Nanobody recognition of an N-acetyltransferase from Lactobacillaceae

A protein surface that mixes charged and nonpolar side chains poses a problem: covering the nonpolar groups is favorable, but stripping water from the neighboring charges has a cost. The site considered here, on an N-acetyltransferase from Lactobacillaceae, is such a surface, built from helices and adjoining loops.

Target sequence: MTLKAQLAAYTTITTERLTLRPVTLADAADIYAYLRDEETVKFISVPPAKSIEDVIENSIKSYFMLNPLGKWGIEYAGKLVGTIDLRLDDNNRSAEIGYVLNQAYWGQGIMPEAANAIVQLGFEKLNLVRIHAEHDVLNPKSGRVMIKIGMQREGIALKSLIVKGIVSDTVQYAITDEMYANYKLM

Starting nanobody: EVQLVESGGGLVQPGGSLTLSCAASGSNFSDYRMAWYRQAPGKKRELVAGILGSGVAAYMDSVKGRFTISRDNAKNSVYLQMNSLRAEDTAVYYCAAKKVLDSRLGKAYDYWGQGTLVTVSS

Predicted complex (target, then binder):
């Protein structure tokens, strides 16, 4: 069974405070609330959302619903407050993790809680050997989540990302299966 | 829900070897991370080694290079190979399990065996 096929068993994951679940059309207003904000989308691949209809067509339908496996909405207290995804590389038994959180919910440990569950899924259900993440060197706040979930900084990849026409250097983070075992078991 | 039964404890001379076994009953053994803990007289229970469903393991510093944790998912069993035993390894050894992606509060491990005594006599 492929890694992507195994993800079908984990479309909904619960944590202490969160439900990680598929994004639906009903989430459009909650997503618009943060994707409209220019600062929130500064370092991600999408421009600021123009309307709820823009969110429906260019985020929900075209990304979340088109290929839903490995993509979760983060539900907190009845509201969709962000998203997290796990992008698999089957040949290398590895994945890249990506996330965005509504700024109103920062500072509450929400993204580390969600990311810990996805990392646990990756190592303990999917038997990955490596999960990695990156952030623009100009966006150090994203690296704080990576540190909190036990990732190690690996270095800076020069001119490694082009987003909305801008060439960027990225800071690289990773956690291996052995690092995860030490982080989680000990 | 899993039930754990340890075996293999006993008396051994310093420098000797011993293999502990833990048999698990219940469903979906590969869904559990497993660990060995030990408790010496008058001391708190401490984690010795843990192992993921995949077989990836971690160890406390004092046992690295001497102890090896392993598992056989087909036999629903976890093992602790203890080599180069020392008097300070004397303890009751406990097998422990935690189901992966269990959202229950708090504890690193939810299921425990009754323990098996290892005595290293100098």
């Amino acid at each position: 069974m492929t890694l992507k096929a195994q993800l079908a068993a984990y479309t909904t994951i619960t944590t202490e405070r969160l439900t990680l679940r598929p994004v639906t059309l009903a989430d459009a207003a909650d997503i618009y609330a943060y994707l409209r904000d220019e600062e929130t989308v500064k370092f991600i691949s999408v421009p600021p959302a123009k309307s709820i209809e823009d969110v429906i067509e260019n985020s929900i339908k075209s990304y979340f619903m088109l290929n839903p496996l490995g993509k979760w909405g983060i539900e907190y207290a009845g509201k969709l407050v962000g998203t997290i995804d796990l992008r698999l590389d089957d040949n290398n038994r590895s994945a890249e993790i990506g996330y965005v959180l509504n700024q109103a919910y920062w500072g509450q440990g929400i993204m580390p809680e969600a990311a810990n569950a996805i990392v646990q899924l990756g190592f303990e259900k999917l038997n990955l050997v490596r999960i990695h993440a990156e952030h623009d060197v100009l966006n150090p706040k994203s690296g704080r989540v990576m540190i909190k979930i036990g990732m190690q900084r690996e270095g800076i990849a020069l001119k490694s990302l082009i987003v909305k026409g801008i060439v960027s250097d990225t800071v690289q983070y990773a956690i291996t299966d052995e690092m995860y075992a030490n982080y989680k078991l000990m | 829900e899993v039930q754990l039964v340890e075996s293999g404890g006993g008396l051994v001379q310093p420098g000797g070897s011993l293999t502990l076994s833990c048999a698990a009953s219940g469903s979906n053994f590969s869904d559990y991370r497993m660990a060995w803990y030990r408790q010496a007289p008058g001391k708190k229970r401490e984690l010795v080694a843990g192992i993921l469903g995949s077989g990836v393991a971690a160890y406390m510093d004092s046992v690295k290079g001497r102890f090896t944790i392993s598992r056989d998912n087909a036999k629903n069993s976890v093992y602790l190979q203890m080599n180069s035993l020392r008097a300070e390894d004397t303890a009751v050894y406990y097998c422990a399990a935690k189901k992966v992606l269990d959202s229950r509060l708090g504890k690193a491990y939810d299921y425990w065996g009754q323990g098996t005594l290892v005595t290293v006599s100098s």

Residues are numbered sequentially along each chain, not by an antibody scheme. All structures are computed, and every verdict on binding is a prediction from a modeled interface score, not a measurement.

At the start, Asp31 and Arg33 of the binder's CDR1 form salt bridges with target Lys125 and Glu124, respectively. Leu52, Val56 and Ala58 of CDR2 lie along the target segment from Asp177 to Met186. In CDR3, Val100 and Leu101 rest against target Gln120 and Lys125. This design is the first lead.

1. Lys107 to Asp and Tyr109 to Phe, both in CDR3, give a better predicted binder. Lys107 has no stable partner, whereas Asp107 forms a salt bridge with target Lys184. Either ring at 109 only grazes target Leu185, and binder Ser103 loses its packing against target Thr15. The new charge pair is the likeliest source of the gain, although the mutations are not tested separately. Both are carried forward in the current lead.

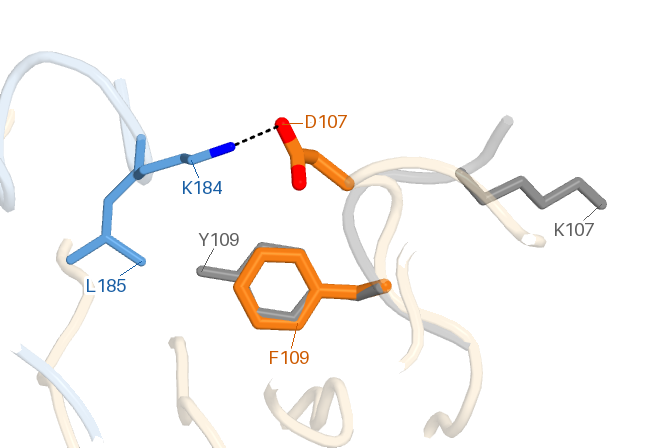
Lys107 to Asp and Tyr109 to Phe, with the old binder overlaid on the new pose, old side chains in gray, new ones in orange, and target Lys184 and Leu185 in blue. Here and below, any dashes link polar atoms that lie close in one sampled model; the description keeps to bonds found in a majority of the models.

2. With Ile51 to Leu in CDR2 and Ser103 to Asp in CDR3, the variant ranks worse than the current lead. Position 51 stays at the fringe of target Leu185. Position 103 trades faint contact with target Thr14 and Thr15 for equally faint contact with Glu16 and Gln120. A carboxylate near Glu16 may be repelled, but such marginal contacts do not settle the cause.

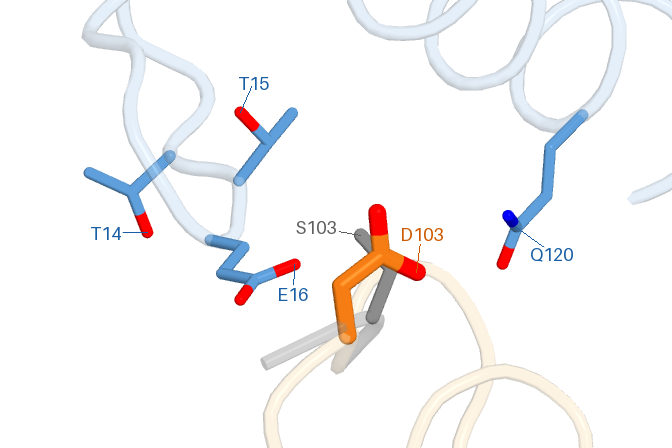
Ser103 to Asp, with target Thr14, Thr15, Glu16 and Gln120.

3. Ala57 to Tyr in CDR2 and Arg104 to Thr in CDR3 leave computed binding about level. Tyrosine, for all its bulk, merely brushes target Ala181 as alanine does, and neither residue at 104 engages the target steadily. Both side chains appear peripheral, and the current lead stays.

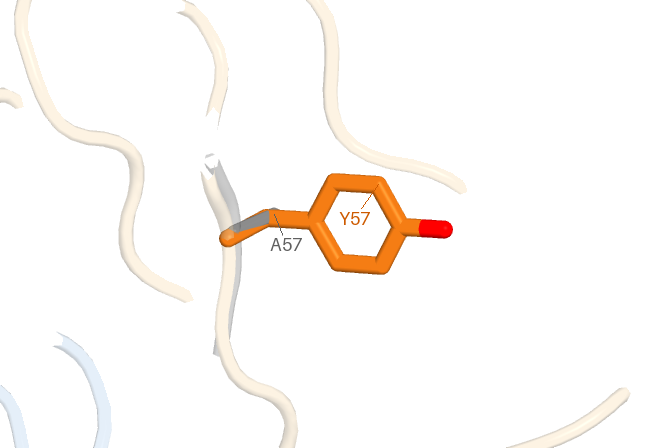
Ala57 to Tyr, with no target residue near enough to draw.

4. The variant combining Ile51 to Phe and Asp107 to Arg is far inferior by the score. It cannot be placed reliably on the target, so its contacts are unknown. Arginine removes the acidic partner of target Lys184 and would set like charges together. A bulky ring at 51 could also disturb CDR2, and either mutation may contribute.

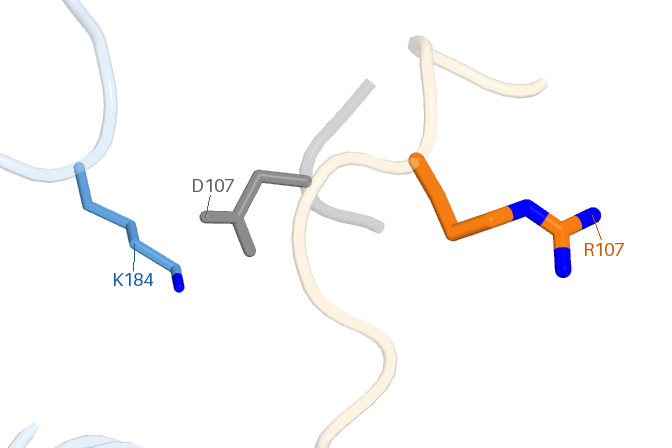
Asp107 to Arg, with target Lys184.

5. Val56 to Arg, together with Arg104 to His, is expected to hurt. Val56 lies against target Asp177 and Glu178. Arginine keeps those contacts, reaches Ala181 and forms a salt bridge with Asp177, while binder Ser103 gains a backbone hydrogen bond to target Glu16. Position 104 remains unengaged. The added contacts do not explain the decline; perhaps an exposed ion pair fails to repay the cost of desolvating and ordering arginine.

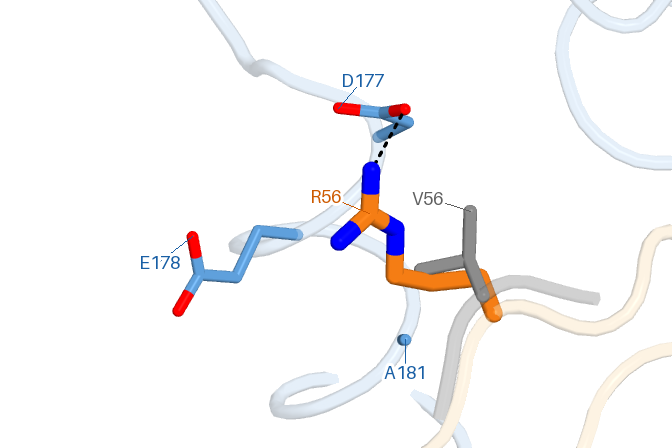
Val56 to Arg, beside target Asp177, Glu178 and Ala181.

6. When CDR2 receives Gly50 to Ala and Ser54 to Lys, computed binding goes down. The new methyl group at 50 meets target Leu185. Lys54 retains serine's contact with target Asn127 and adds a salt bridge to Asp177 and a hydrogen bond to the Leu128 backbone, but it also approaches target Arg93. That repulsion, or the loss of glycine's flexibility, may outweigh the additions.

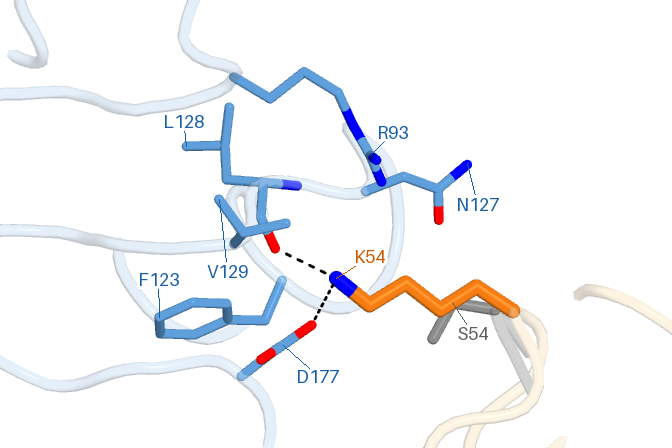
Ser54 to Lys, among target residues including Arg93, Asn127, Leu128 and Asp177.

7. Arg104 to Asn and Asp107 to Lys yield a poorer predicted binder. Position 104 has no lasting contact before or after. Restoring the original lysine at 107 removes the salt bridge to target Lys184 and puts nothing in its place. Because binder Phe109 is still present, this strengthens the inference that aspartate accounts for the gain in the first variant.

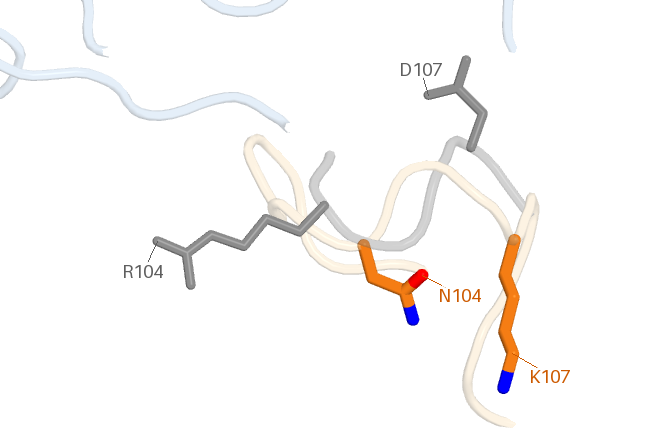
Asp107 to Lys and Arg104 to Asn, with the old binder overlaid on the new pose and no target residue within drawing range.

8. A variant bearing Leu52 to Arg and Val100 to His ranks far worse, and no dependable bound arrangement emerges. In the current lead, Leu52 nestles among target Glu124, Tyr180, Ala181 and Leu185, while Val100 lies against Gln120, Glu124 and Lys125. Larger, more polar groups plausibly fit these spaces badly, although the effects of the two mutations cannot be separated.

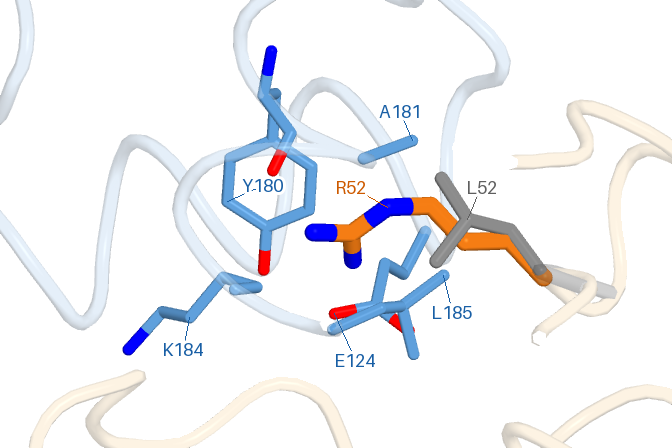
Leu52 to Arg, with the variant overlaid on the earlier pose beside target Glu124, Tyr180, Ala181, Lys184 and Leu185.

9. Pairing Ala58 to Phe with Arg104 to His gives a variant that is inferior by the score. Ala58 contacts target Ala181, Asn182, Leu185 and Met186. Phenylalanine loses Ala181, and binder Arg33 loses its packing against target Glu124 and Leu185. Since position 104 is again unengaged, the likelier cause is a ring large enough to unsettle neighboring contacts.

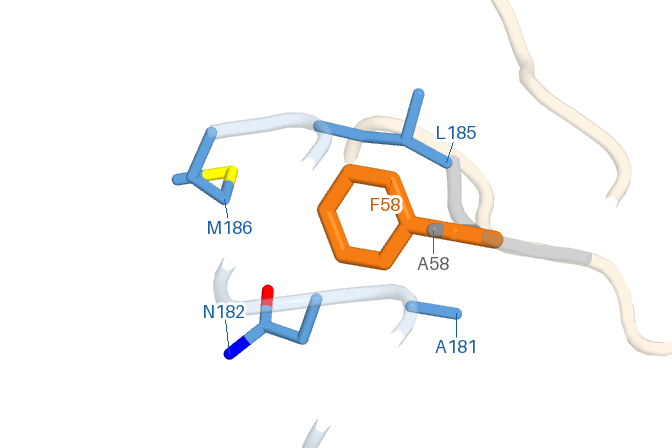
Ala58 to Phe, against target Ala181, Asn182, Leu185 and Met186.

10. With Leu52 to Ser and Ser103 to Ile, computed binding falls sharply. The modeled complex is too uncertain to read. Ser103 only skims target Thr14 and Thr15 in the current lead, so suspicion falls mainly on position 52, where a small hydroxyl side chain would leave target Tyr180, Ala181 and Leu185 poorly covered.

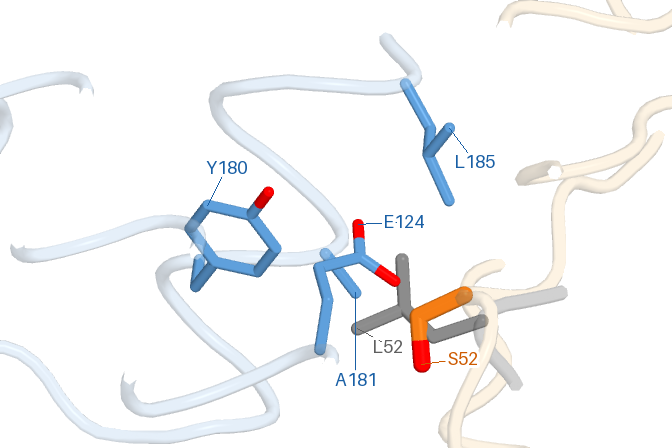
Leu52 to Ser, with target Glu124, Tyr180, Ala181 and Leu185.

11. Asp31 to Trp and Ala58 to His make a far poorer predicted binder. Tryptophan leans on target Lys125 but cannot replace aspartate's salt bridge. Histidine forms a hydrogen bond to target Asn182 and still touches Leu185, but gives up Ala181 and Met186. Both the lost charge pair and another bulky ring at 58 are plausible causes.

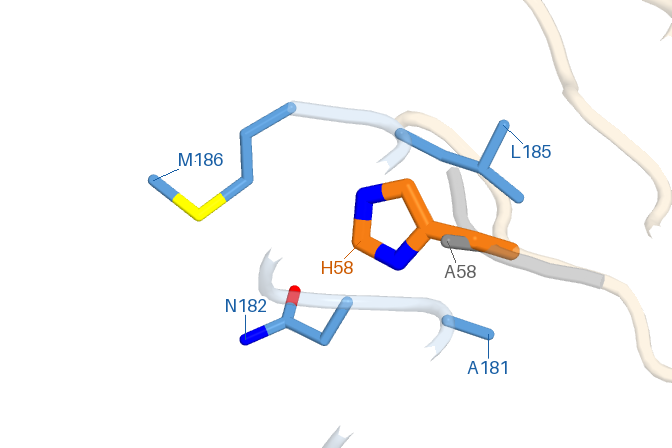
Ala58 to His, near target Ala181, Asn182, Leu185 and Met186.

12. Gly53 to Ser in CDR2, together with Leu105 to Ser in CDR3, is expected to help. Ser53 just reaches target Glu124, where glycine makes no steady contact. Leu105, which meets target Glu16 in the starting design, has no stable partner by now, and neither does serine. Binder Arg33 gains a hydrogen bond to target Gln120 while losing packing against Glu124. These shifts do not clearly explain the gain, which may reflect altered loop conformations. Both serines enter the current lead.

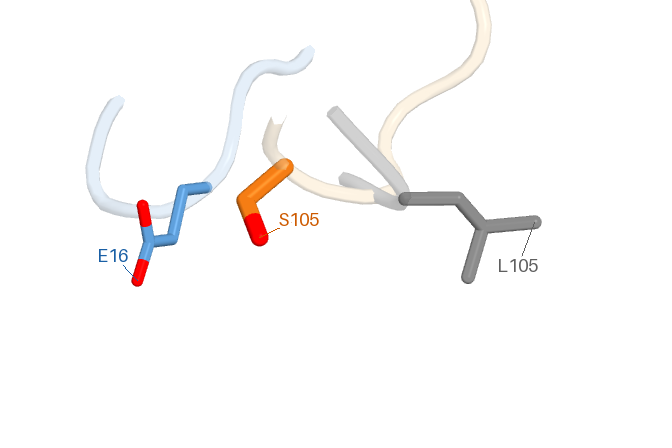
Leu105 to Ser, with target Glu16.

13. Asp31 to Gln and Arg33 to Gln produce a variant that ranks far worse. No trustworthy binding geometry is found. In the current lead, Asp31 pairs with target Lys125, and Arg33 pairs with Glu124 while donating hydrogen bonds to Gln120 and Tyr180. Neutral glutamine can form neither salt bridge. The two binder residues thus appear important when taken together, even though Arg33 sits near the like charge of target Lys184.

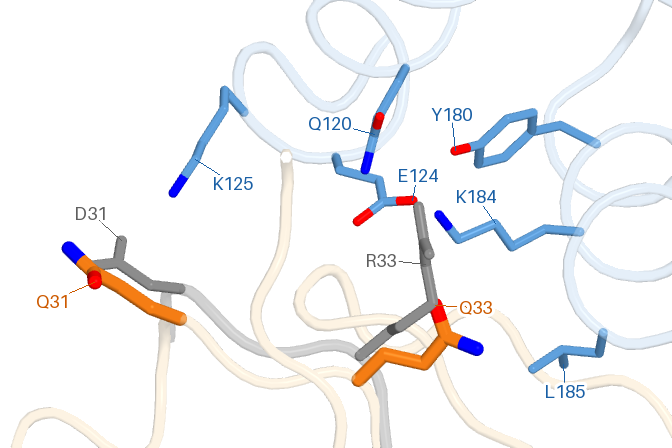
Arg33 to Gln and Asp31 to Gln, with target residues including Gln120, Glu124, Lys125 and Tyr180.

14. The variant combining Ala58 to Val and Ser103 to Val is superior by the score. Neither position changes partners: 58 meets target Ala181, Asn182, Leu185 and Met186, and 103 meets Thr14. Elsewhere, binder Arg33 and Leu101 lose packing against target Lys184 and Leu121, respectively. Valine may fill one or both sites more fully without the bulk of a ring. This variant becomes the current lead.

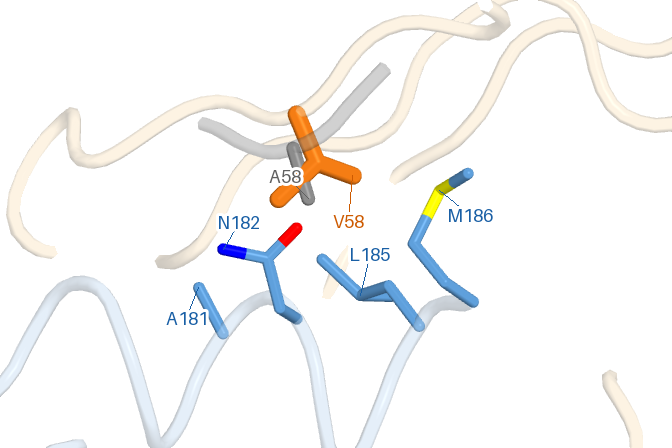
Ala58 to Val, against target Ala181, Asn182, Leu185 and Met186.

15. Val100 to His and Val103 to Gln are together expected to hurt greatly. Histidine keeps contact with target Glu124 and Lys125 but loses Gln120, and glutamine exchanges packing against target Thr14 for glancing contacts. Binder Leu101 loses its backbone hydrogen bond to target Gln120 and its contact with Ala117, while binder Leu52 parts from Glu124. The spread of losses suggests that CDR3 is displaced. Both variants with His100 fare very poorly, although neither isolates it.

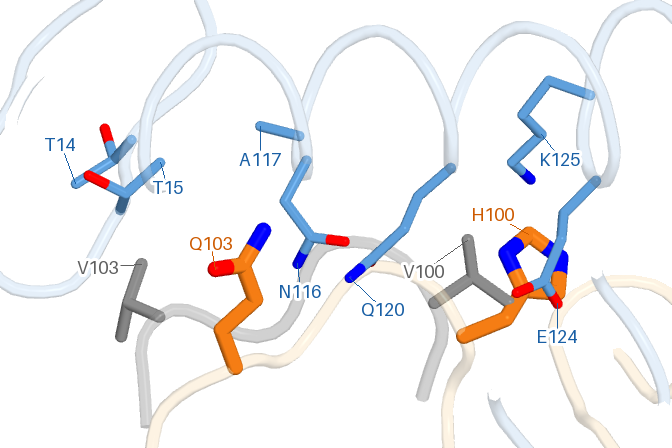
Val100 to His and Val103 to Gln, with target residues including Thr14, Ala117, Gln120, Glu124 and Lys125.

The best design overall is variant 14, which ranks far better than the start and has a confidently predicted interface. It carries Gly53 to Ser, Ala58 to Val, Ser103 to Val, Leu105 to Ser, Lys107 to Asp and Tyr109 to Phe.

Final nanobody: EVQLVESGGGLVQPGGSLTLSCAASGSNFSDYRMAWYRQAPGKKRELVAGILSSGVAVYMDSVKGRFTISRDNAKNSVYLQMNSLRAEDTAVYYCAAKKVLDVRSGDAFDYWGQGTLVTVSS

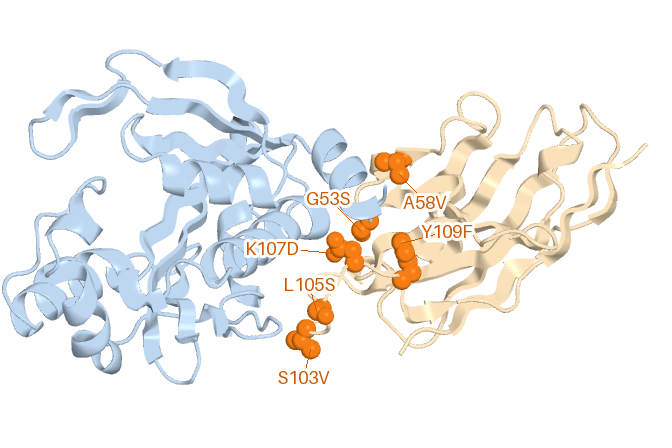
The whole final complex, with the target in pale blue, the binder in pale orange and side chains that differ from the start as orange spheres.

The predictions favor a binder that matches particular target charges: Asp31 opposite target Lys125, Arg33 opposite Glu124, and Asp107 opposite Lys184. Around these pairs they favor aliphatic side chains of modest size. Binder Leu52 and Val58, joined by Leu47 and Phe109, cover the target patch of Tyr180, Ala181, Leu185 and Met186, with binder Val56 alongside on Asp177 and Glu178. Binder Val100 and Leu101 hold the target helix around Gln120, aided by a backbone hydrogen bond, and binder Val103 rests on target Thr14. Serines at binder positions 53 and 105 are favored as a pair, for uncertain reasons.

Because mutations come in pairs, the cautions for single positions are inferences. The predictions disfavor neutralizing the CDR1 charges, a positive residue at 107, rings at 58, histidine at 100, and polar replacements for Leu52. Variants with long cations at 54 or 56 rank worse despite a new salt bridge to target Asp177. On this surface, predicted binding appears to depend more on close fit and well-placed charges than on added contacts.